The target was LptA, a lipopolysaccharide export system protein from Gammaproteobacteria.

Target sequence: MAKRYFIAIIWLIAPSVFALPEDRDQPIEIAADNAVISDKQNQAEYTGAVLVTQGTLKLEGELVNLKTNEAGEIETFVSKGQPARFENLRRKTDKEPVRGQAFTIEYSYDTDRVILTGDAEITTEDSEFSGPEITYDLNTGEVTASGSRSKRVNMTMQPKKK

Starting minibinder: MLKRVSPEEFKKLLDENGVEYEFKDGKLNLSYDDPSIKEISFVFKDVDGEPHFALILETSEDSYGVNFKNIEEARKFGEFLLQ

A model of the two together, with the target as the first chain:
Amino acid sequence: MAKRYFIAIIWLIAPSVFALPEDRDQPIEIAADNAVISDKQNQAEYTGAVLVTQGTLKLEGELVNLKTNEAGEIETFVSKGQPARFENLRRKTDKEPVRGQAFTIEYSYDTDRVILTGDAEITTEDSEFSGPEITYDLNTGEVTASGSRSKRVNMTMQPKKK
Amino acid sequence: MLKRVSPEEFKKLLDENGVEYEFKDGKLNLSYDDPSIKEISFVFKDVDGEPHFALILETSEDSYGVNFKNIEEARKFGEFLLQ
Repeated sequence: MAKRYFIAIIWLIAPSVFALPEDRDQPIEIAADNAVISDKQNQAEYTGAVLVTQGTLKLEGELVNLKTNEAGEIETFVSKGQPARFENLRRKTDKEPVRGQAFTIEYSYDTDRVILTGDAEITTEDSEFSGPEITYDLNTGEVTASGSRSKRVNMTMQPKKK
Repeated sequence: MLKRVSPEEFKKLLDENGVEYEFKDGKLNLSYDDPSIKEISFVFKDVDGEPHFALILETSEDSYGVNFKNIEEARKFGEFLLQ
């Protein structure tokens, strides 16, 4: 009598390298009370408790304007609020996301840059910045807090914790 | 082009350009009204868990920068400005 053996070898060769995809690989989701879409102007305008998400990236405002280029590709989001808010977990190993707020937040989707204008504040793990304008680079994590004439720019240089 | 300068030189440039500064409770505030100043900015970059800081003064002619290796050096510069 021949014995039959079924050997099912399931090789878990490595942890799934795709278990936590990058934000850009995630769908863009927009929640709002109202939307006005203009194909003629390559724009959509969302109003009322607007939340734009893509992975860990969140953009909030009372109004968000979405612009596309002629090919229909997303170019910018402009959020306005009292304040508008932004956050993003730049690296999987970061303990806290970078958080920002301002009256206007422009997210340039094609360049991965965020410009915060009007009572701008940004908080990183180690520092807080404020001024009339802050630029944040999602790719490098660079924060530039700039002053304009007759407006203050400041940086808090106290580490929060070890 | 950005010219790196010493903390002492940067303070002279701030003073010569009429920049008002205040350092209190770890906060460095800068303000200016001189039209020859295009911009003053703080730059922060986290390089592999190491914070890097710069102050940049951009004038109509040149840009000047002072760099700090960490937040403690930046605080010491703030204290130096008060002297």

Every structure and every effect on binding reported here was computed, not measured in an experiment.

## Design 1: p.Leu28Glu

Leu28, in binder strand 3, made a backbone hydrogen bond with target Met155 and rested against Met157. With glutamate there, the design was expected to be a weaker binder and was dropped. No reliable pose emerged, possibly because a charge sat poorly beside the nonpolar methionines.

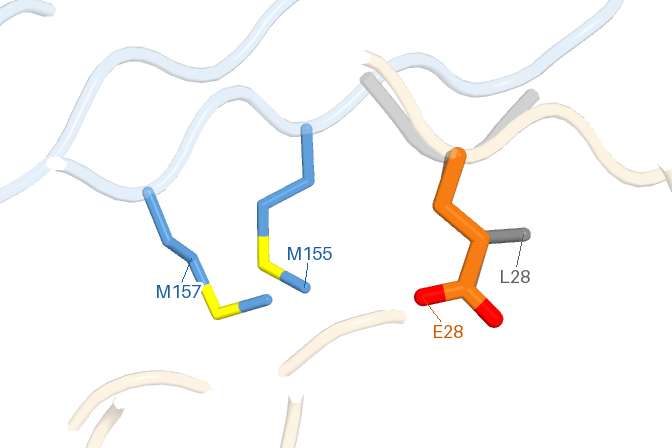
The p.Leu28Glu swap near target Met155 and Met157, with the old side chain gray, the new one orange and target residues blue. Each close-up shows one of several predicted models, with close polar atoms joined by dashes; the text counts only contacts that most of the models share.

## Design 2: p.Glu39Tyr

Glu39, in binder strand 4, touched and hydrogen-bonded to target Ser146. Tyrosine left predicted binding about the same and was not kept. It only grazed target Gly147, and binder Leu28 lost touch with target Met157, suggesting that neither original side-chain contact was essential.

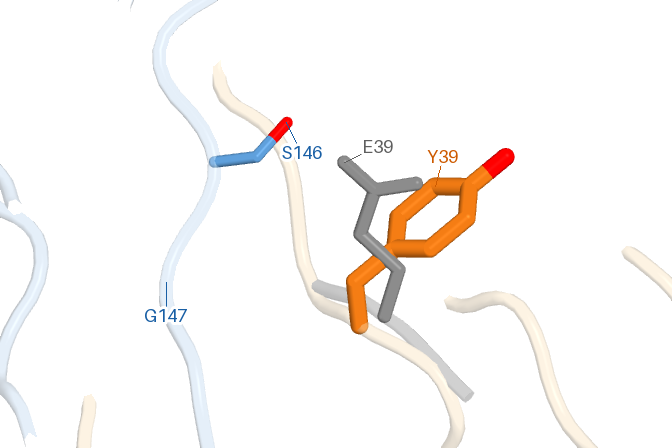
The p.Glu39Tyr swap beside target Ser146 and Gly147.

## Design 3: p.Leu28Phe and p.Leu30Phe

These strand 3 leucines paired through their backbones with target Met155 and Val153, respectively. The double swap was expected to give a weaker binder, so both leucines stayed. The complex could not be modelled confidently. The rings may have crowded the strand, but neither was tested alone.

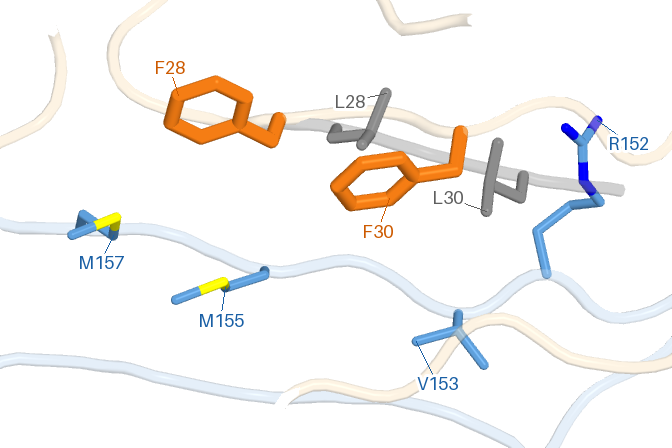
The p.Leu28Phe and p.Leu30Phe swaps with target Arg152, Val153, Met155 and Met157.

## Design 4: p.Ser41Phe

Ser41, in binder strand 4, lay against target Ser146. A weaker binder was predicted with phenylalanine, and serine was retained. The new pose was uncertain, though a bulky ring plausibly lacked room where a small polar group had fitted.

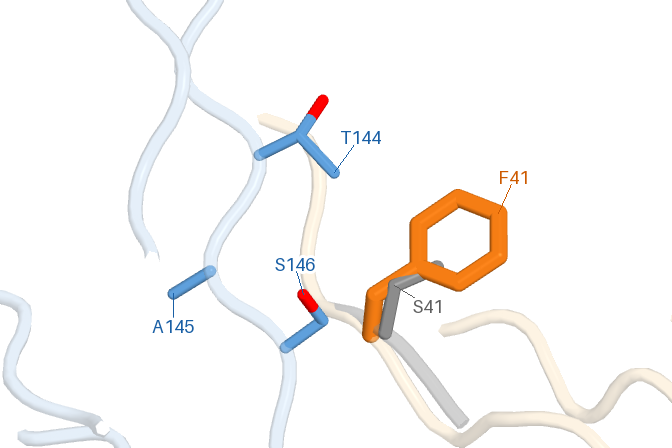
The p.Ser41Phe swap near target Thr144, Ala145 and Ser146.

## Design 5: p.Lys45Glu

Lys45, also in strand 4, formed a salt bridge with target Glu142. The charge-reversed design was expected to be a weaker binder and was set aside. It gave no dependable pose, but trading attraction for repulsion was a likely cause.

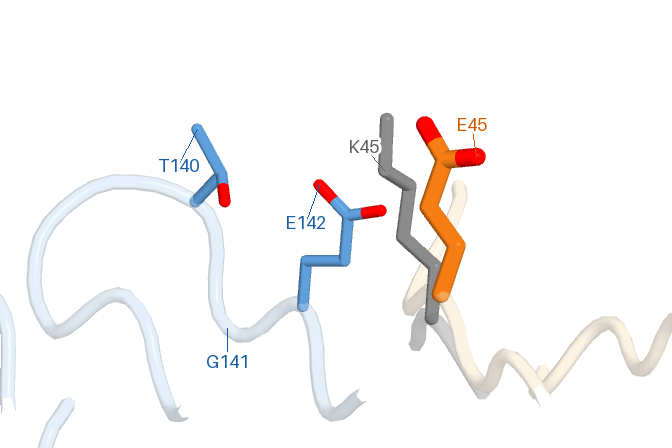
The p.Lys45Glu swap with target Thr140, Gly141 and Glu142.

## Design 6: p.Phe44Gln

Phe44, in binder strand 4, leaned on target Phe129 and Val143 and paired with the Val143 backbone. The glutamine version was expected to be a far stronger binder and became the working design.

Gln44 kept the backbone pairing and the Phe129 contact while adding hydrogen bonds to target Thr124 and Asp126. Elsewhere, binder Pro51 met target Asp126, and binder Ala74 met target Met157. The site apparently suited a side chain that could run past the aromatic ring and end in a hydrogen-bonding group, which phenylalanine lacked.

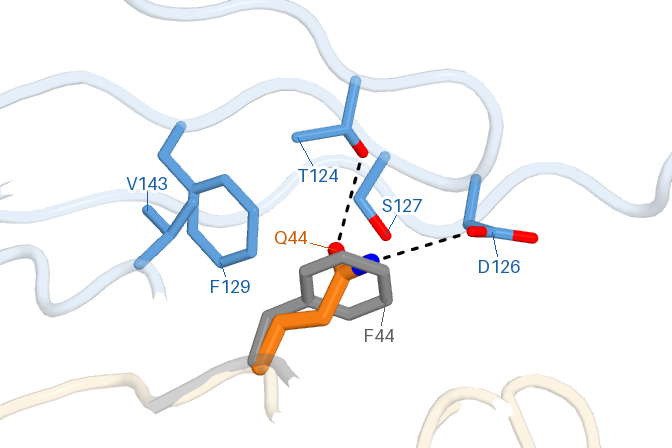
The p.Phe44Gln swap among target Thr124, Asp126, Phe129 and Val143, with the old binder overlaid on the new pose.

## Design 7: p.Leu28Asn

Binder Leu28 still paired with the target Met155 backbone and touched Met157. Asparagine was expected to make a far weaker binder than the working design and was discarded. Asn28 reached Met157, but the backbone hydrogen bond disappeared. Leucine's shape and nonpolar character probably helped hold the strand in position for pairing.

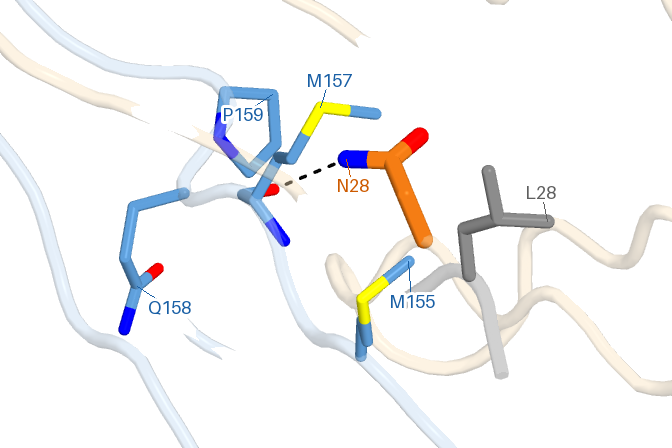
The p.Leu28Asn swap near target Met155, Met157, Gln158 and Pro159.

## Design 8: p.Tyr32Phe

Tyr32, in a binder loop, lay along target Gly147, Ser148 and Arg149, hydrogen-bonded to the Gly147 backbone, and paired backbone to backbone with Ser150. Without its hydroxyl, the design was expected to be a stronger binder, and Phe32 joined Gln44 in the working design.

Phenylalanine preserved all these contacts except the hydrogen bond to Gly147. A hydroxyl must shed water to enter an interface, and this one's bond may not have repaid that cost.

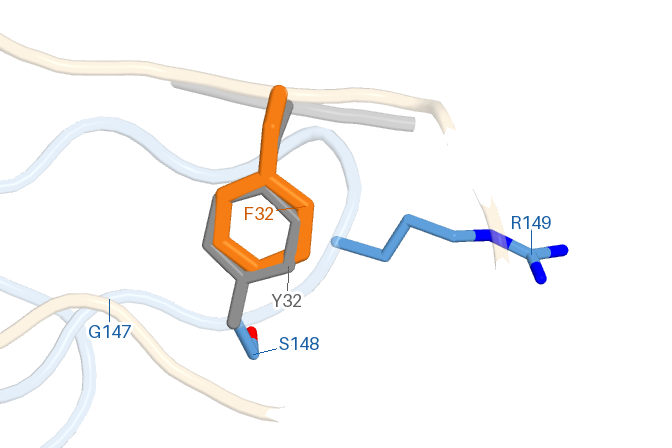
The p.Tyr32Phe swap against target Gly147, Ser148 and Arg149.

## Design 9: p.Asp33Ser and p.Glu39Leu

Binder loop residue Asp33 hydrogen-bonded to target Ser150, as strand 4 residue Glu39 did to target Ser146. Together, the swaps were expected to yield a much weaker binder, and neither was kept.

The binder adopted a different pose. Ser33 paired with the target Ser148 backbone and touched Arg152, while Leu39 paired with the target Ala145 backbone and touched Met155. Losing both bonds to the serines may have let the binder shift, though the two effects could not be separated.

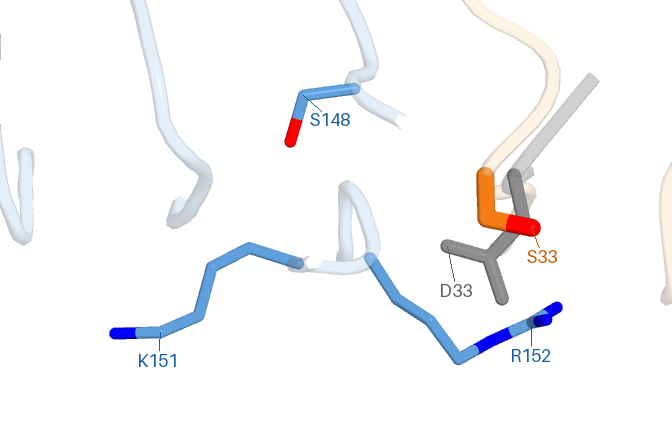
The p.Asp33Ser swap near target Ser148, Lys151 and Arg152, with the old binder overlaid on the new pose.

## Design 10: p.Phe42Tyr

Phe42, in binder strand 4, nestled among target Phe129, Val153, Asn154 and Met155 and paired with the Ala145 backbone. Tyrosine was predicted to make a far weaker binder, so phenylalanine stayed. The contacts were unchanged and did not explain the drop. One possibility was the cost of burying a hydroxyl in largely nonpolar surroundings.

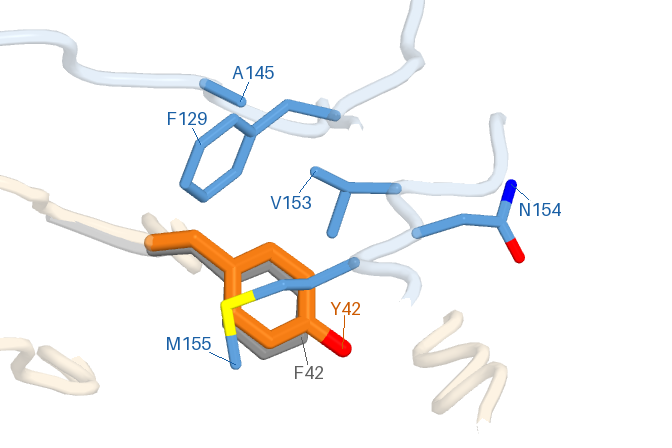
The p.Phe42Tyr swap among target Phe129, Ala145, Val153, Asn154 and Met155.

## Design 11: p.Leu30Met

Leu30, in binder strand 3, made a backbone hydrogen bond with target Val153. The methionine design was expected to bind about as well and was not adopted. That bond persisted, and binder Arg75 gained one to the target Met157 backbone. A flexible nonpolar side chain of similar size seemed to support the pairing equally well.

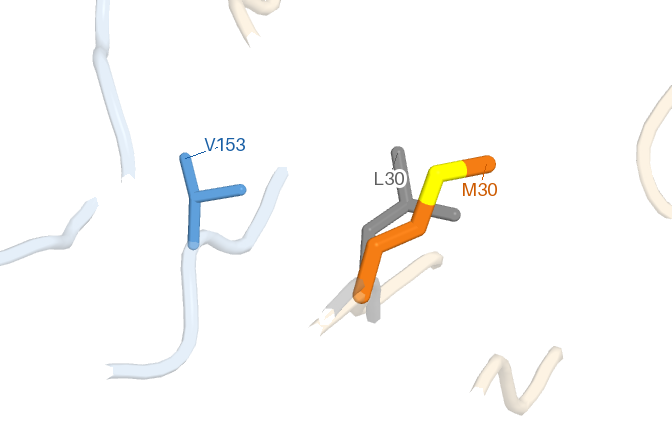
The p.Leu30Met swap beside target Val153.

## Design 12: p.Gln44Glu

Binder Gln44 hydrogen-bonded to target Thr124 and Asp126, touched Phe129 and paired with Val143. Glutamate was expected to make neither a stronger nor a weaker binder, leaving the working design unchanged. Glu44 lost the Asp126 bond and placed a like charge near it, but kept the other contacts. This suggested that reaching Thr124 mattered more than bonding to Asp126.

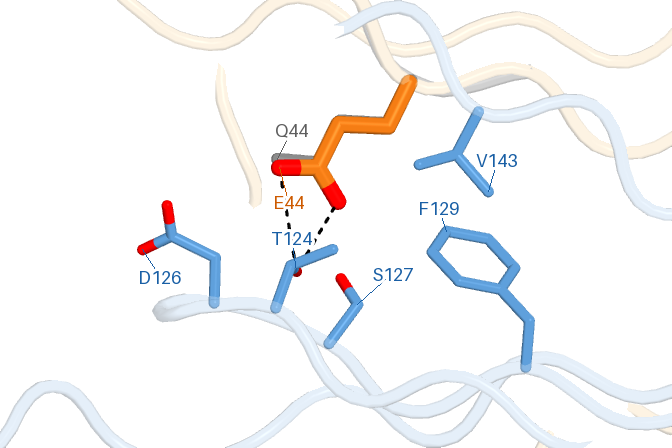
The p.Gln44Glu swap with target Thr124, Asp126, Phe129 and Val143.

## Design 13: p.Pro35Gly and p.Ser41Asp

Pro35, in a binder loop, just brushed target Arg149, while Ser41 in strand 4 hydrogen-bonded to target Ser146. This design was expected to be a much weaker binder and went no further.

Gly35 made no lasting contact, and Asp41 kept the Ser146 bond while also touching target Thr144. Binder Phe32 gained a backbone bond to target Lys151 but left Arg149, and binder Asp33 lost its bond to target Ser150. Glycine may have loosened the loop, or the added charge may have displaced it.

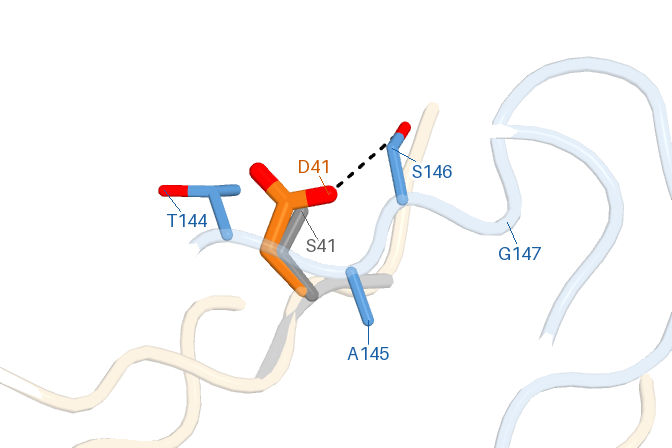
The p.Ser41Asp swap near target Thr144, Ala145, Ser146 and Gly147, with the old binder overlaid on the new pose.

## Design 14: p.Gln44Lys and p.Asp46Ile

In binder strand 4, Gln44 hydrogen-bonded to target Thr124 and Asp126, and Asp46 formed salt bridges with target Arg90 and Arg91. A stronger binder was expected from this pair, and both swaps entered the working design.

Lys44 formed a salt bridge with target Asp126 while retaining the Thr124 bond, Phe129 contact and Val143 pairing. Ile46 only skimmed target Arg90, Thr140 and Gly141, and binder Pro51 and Ala74 lost their contacts with target Asp126 and Met157. The new charge pair may have outweighed these losses, but neither swap was isolated.

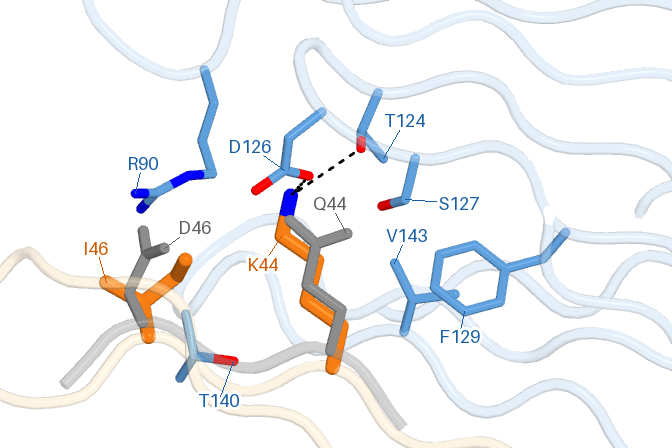
The p.Gln44Lys and p.Asp46Ile swaps with target Arg90, Thr124, Asp126, Phe129 and Thr140.

## Design 15: p.Glu72Tyr

Glu72, in binder helix 2, rested against target Lys160. Predicted binding was essentially unchanged with tyrosine, so glutamate remained. Tyr72 met target Pro159 instead, and binder Ile71 gained contacts with target Asp126, Gln158 and Pro159. Binder Arg75 lost its hydrogen bond to the target Gln158 backbone, perhaps offsetting those gains.

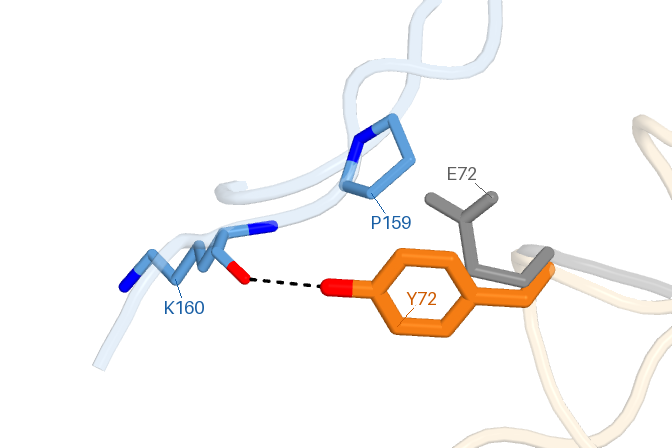
The p.Glu72Tyr swap beside target Pro159 and Lys160.

## The resulting binder

Design 14 was the best overall, carrying p.Tyr32Phe, p.Phe44Lys and p.Asp46Ile relative to the start. It was expected to be a far stronger binder than the starting design, and its interface was modelled with confidence.

Final sequence: MLKRVSPEEFKKLLDENGVEYEFKDGKLNLSFDDPSIKEISFVKKIVDGEPHFALILETSEDSYGVNFKNIEEARKFGEFLLQ

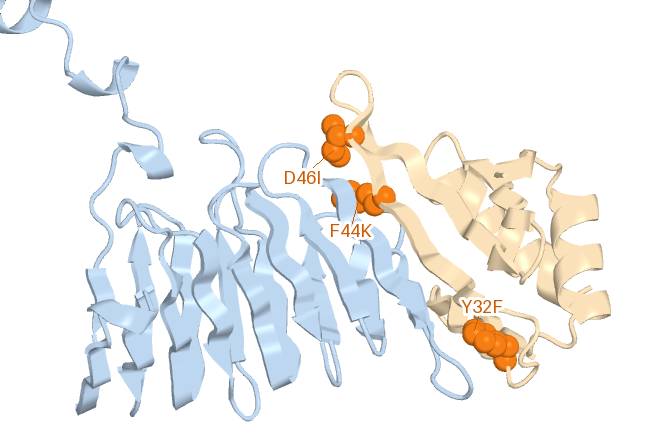
The whole final complex, with the target pale blue, the binder pale orange and the side chains changed from the start as orange spheres.

## What the predictions favored

The predictions favored backbone pairing along two target stretches: binder strand 3 with Val153 and Met155, and binder strand 4 with Val143, Ala145 and Gly147. On the binder, leucine suited position 28, leucine or methionine suited 30, and phenylalanine was preferred to tyrosine at both 32 and 42. Position 44 did best with a long side chain whose polar tip reached target Thr124. In the best design this was lysine, also bridging to target Asp126 and accompanied by Ile46. Binder position 45 favored lysine over glutamate opposite target Glu142, and position 41 favored a small serine.

The predictions argued against polar replacements for binder Leu28, a bulky ring at 41 and a hydroxyl on the ring at 42. They also disfavored three combinations: phenylalanines at 28 and 30, Ser33 with Leu39, and Gly35 with Asp41. Added contacts around helix 2 brought no predicted benefit, so the modelled priority was to preserve the strand pairing and match each side chain's polarity to its surroundings.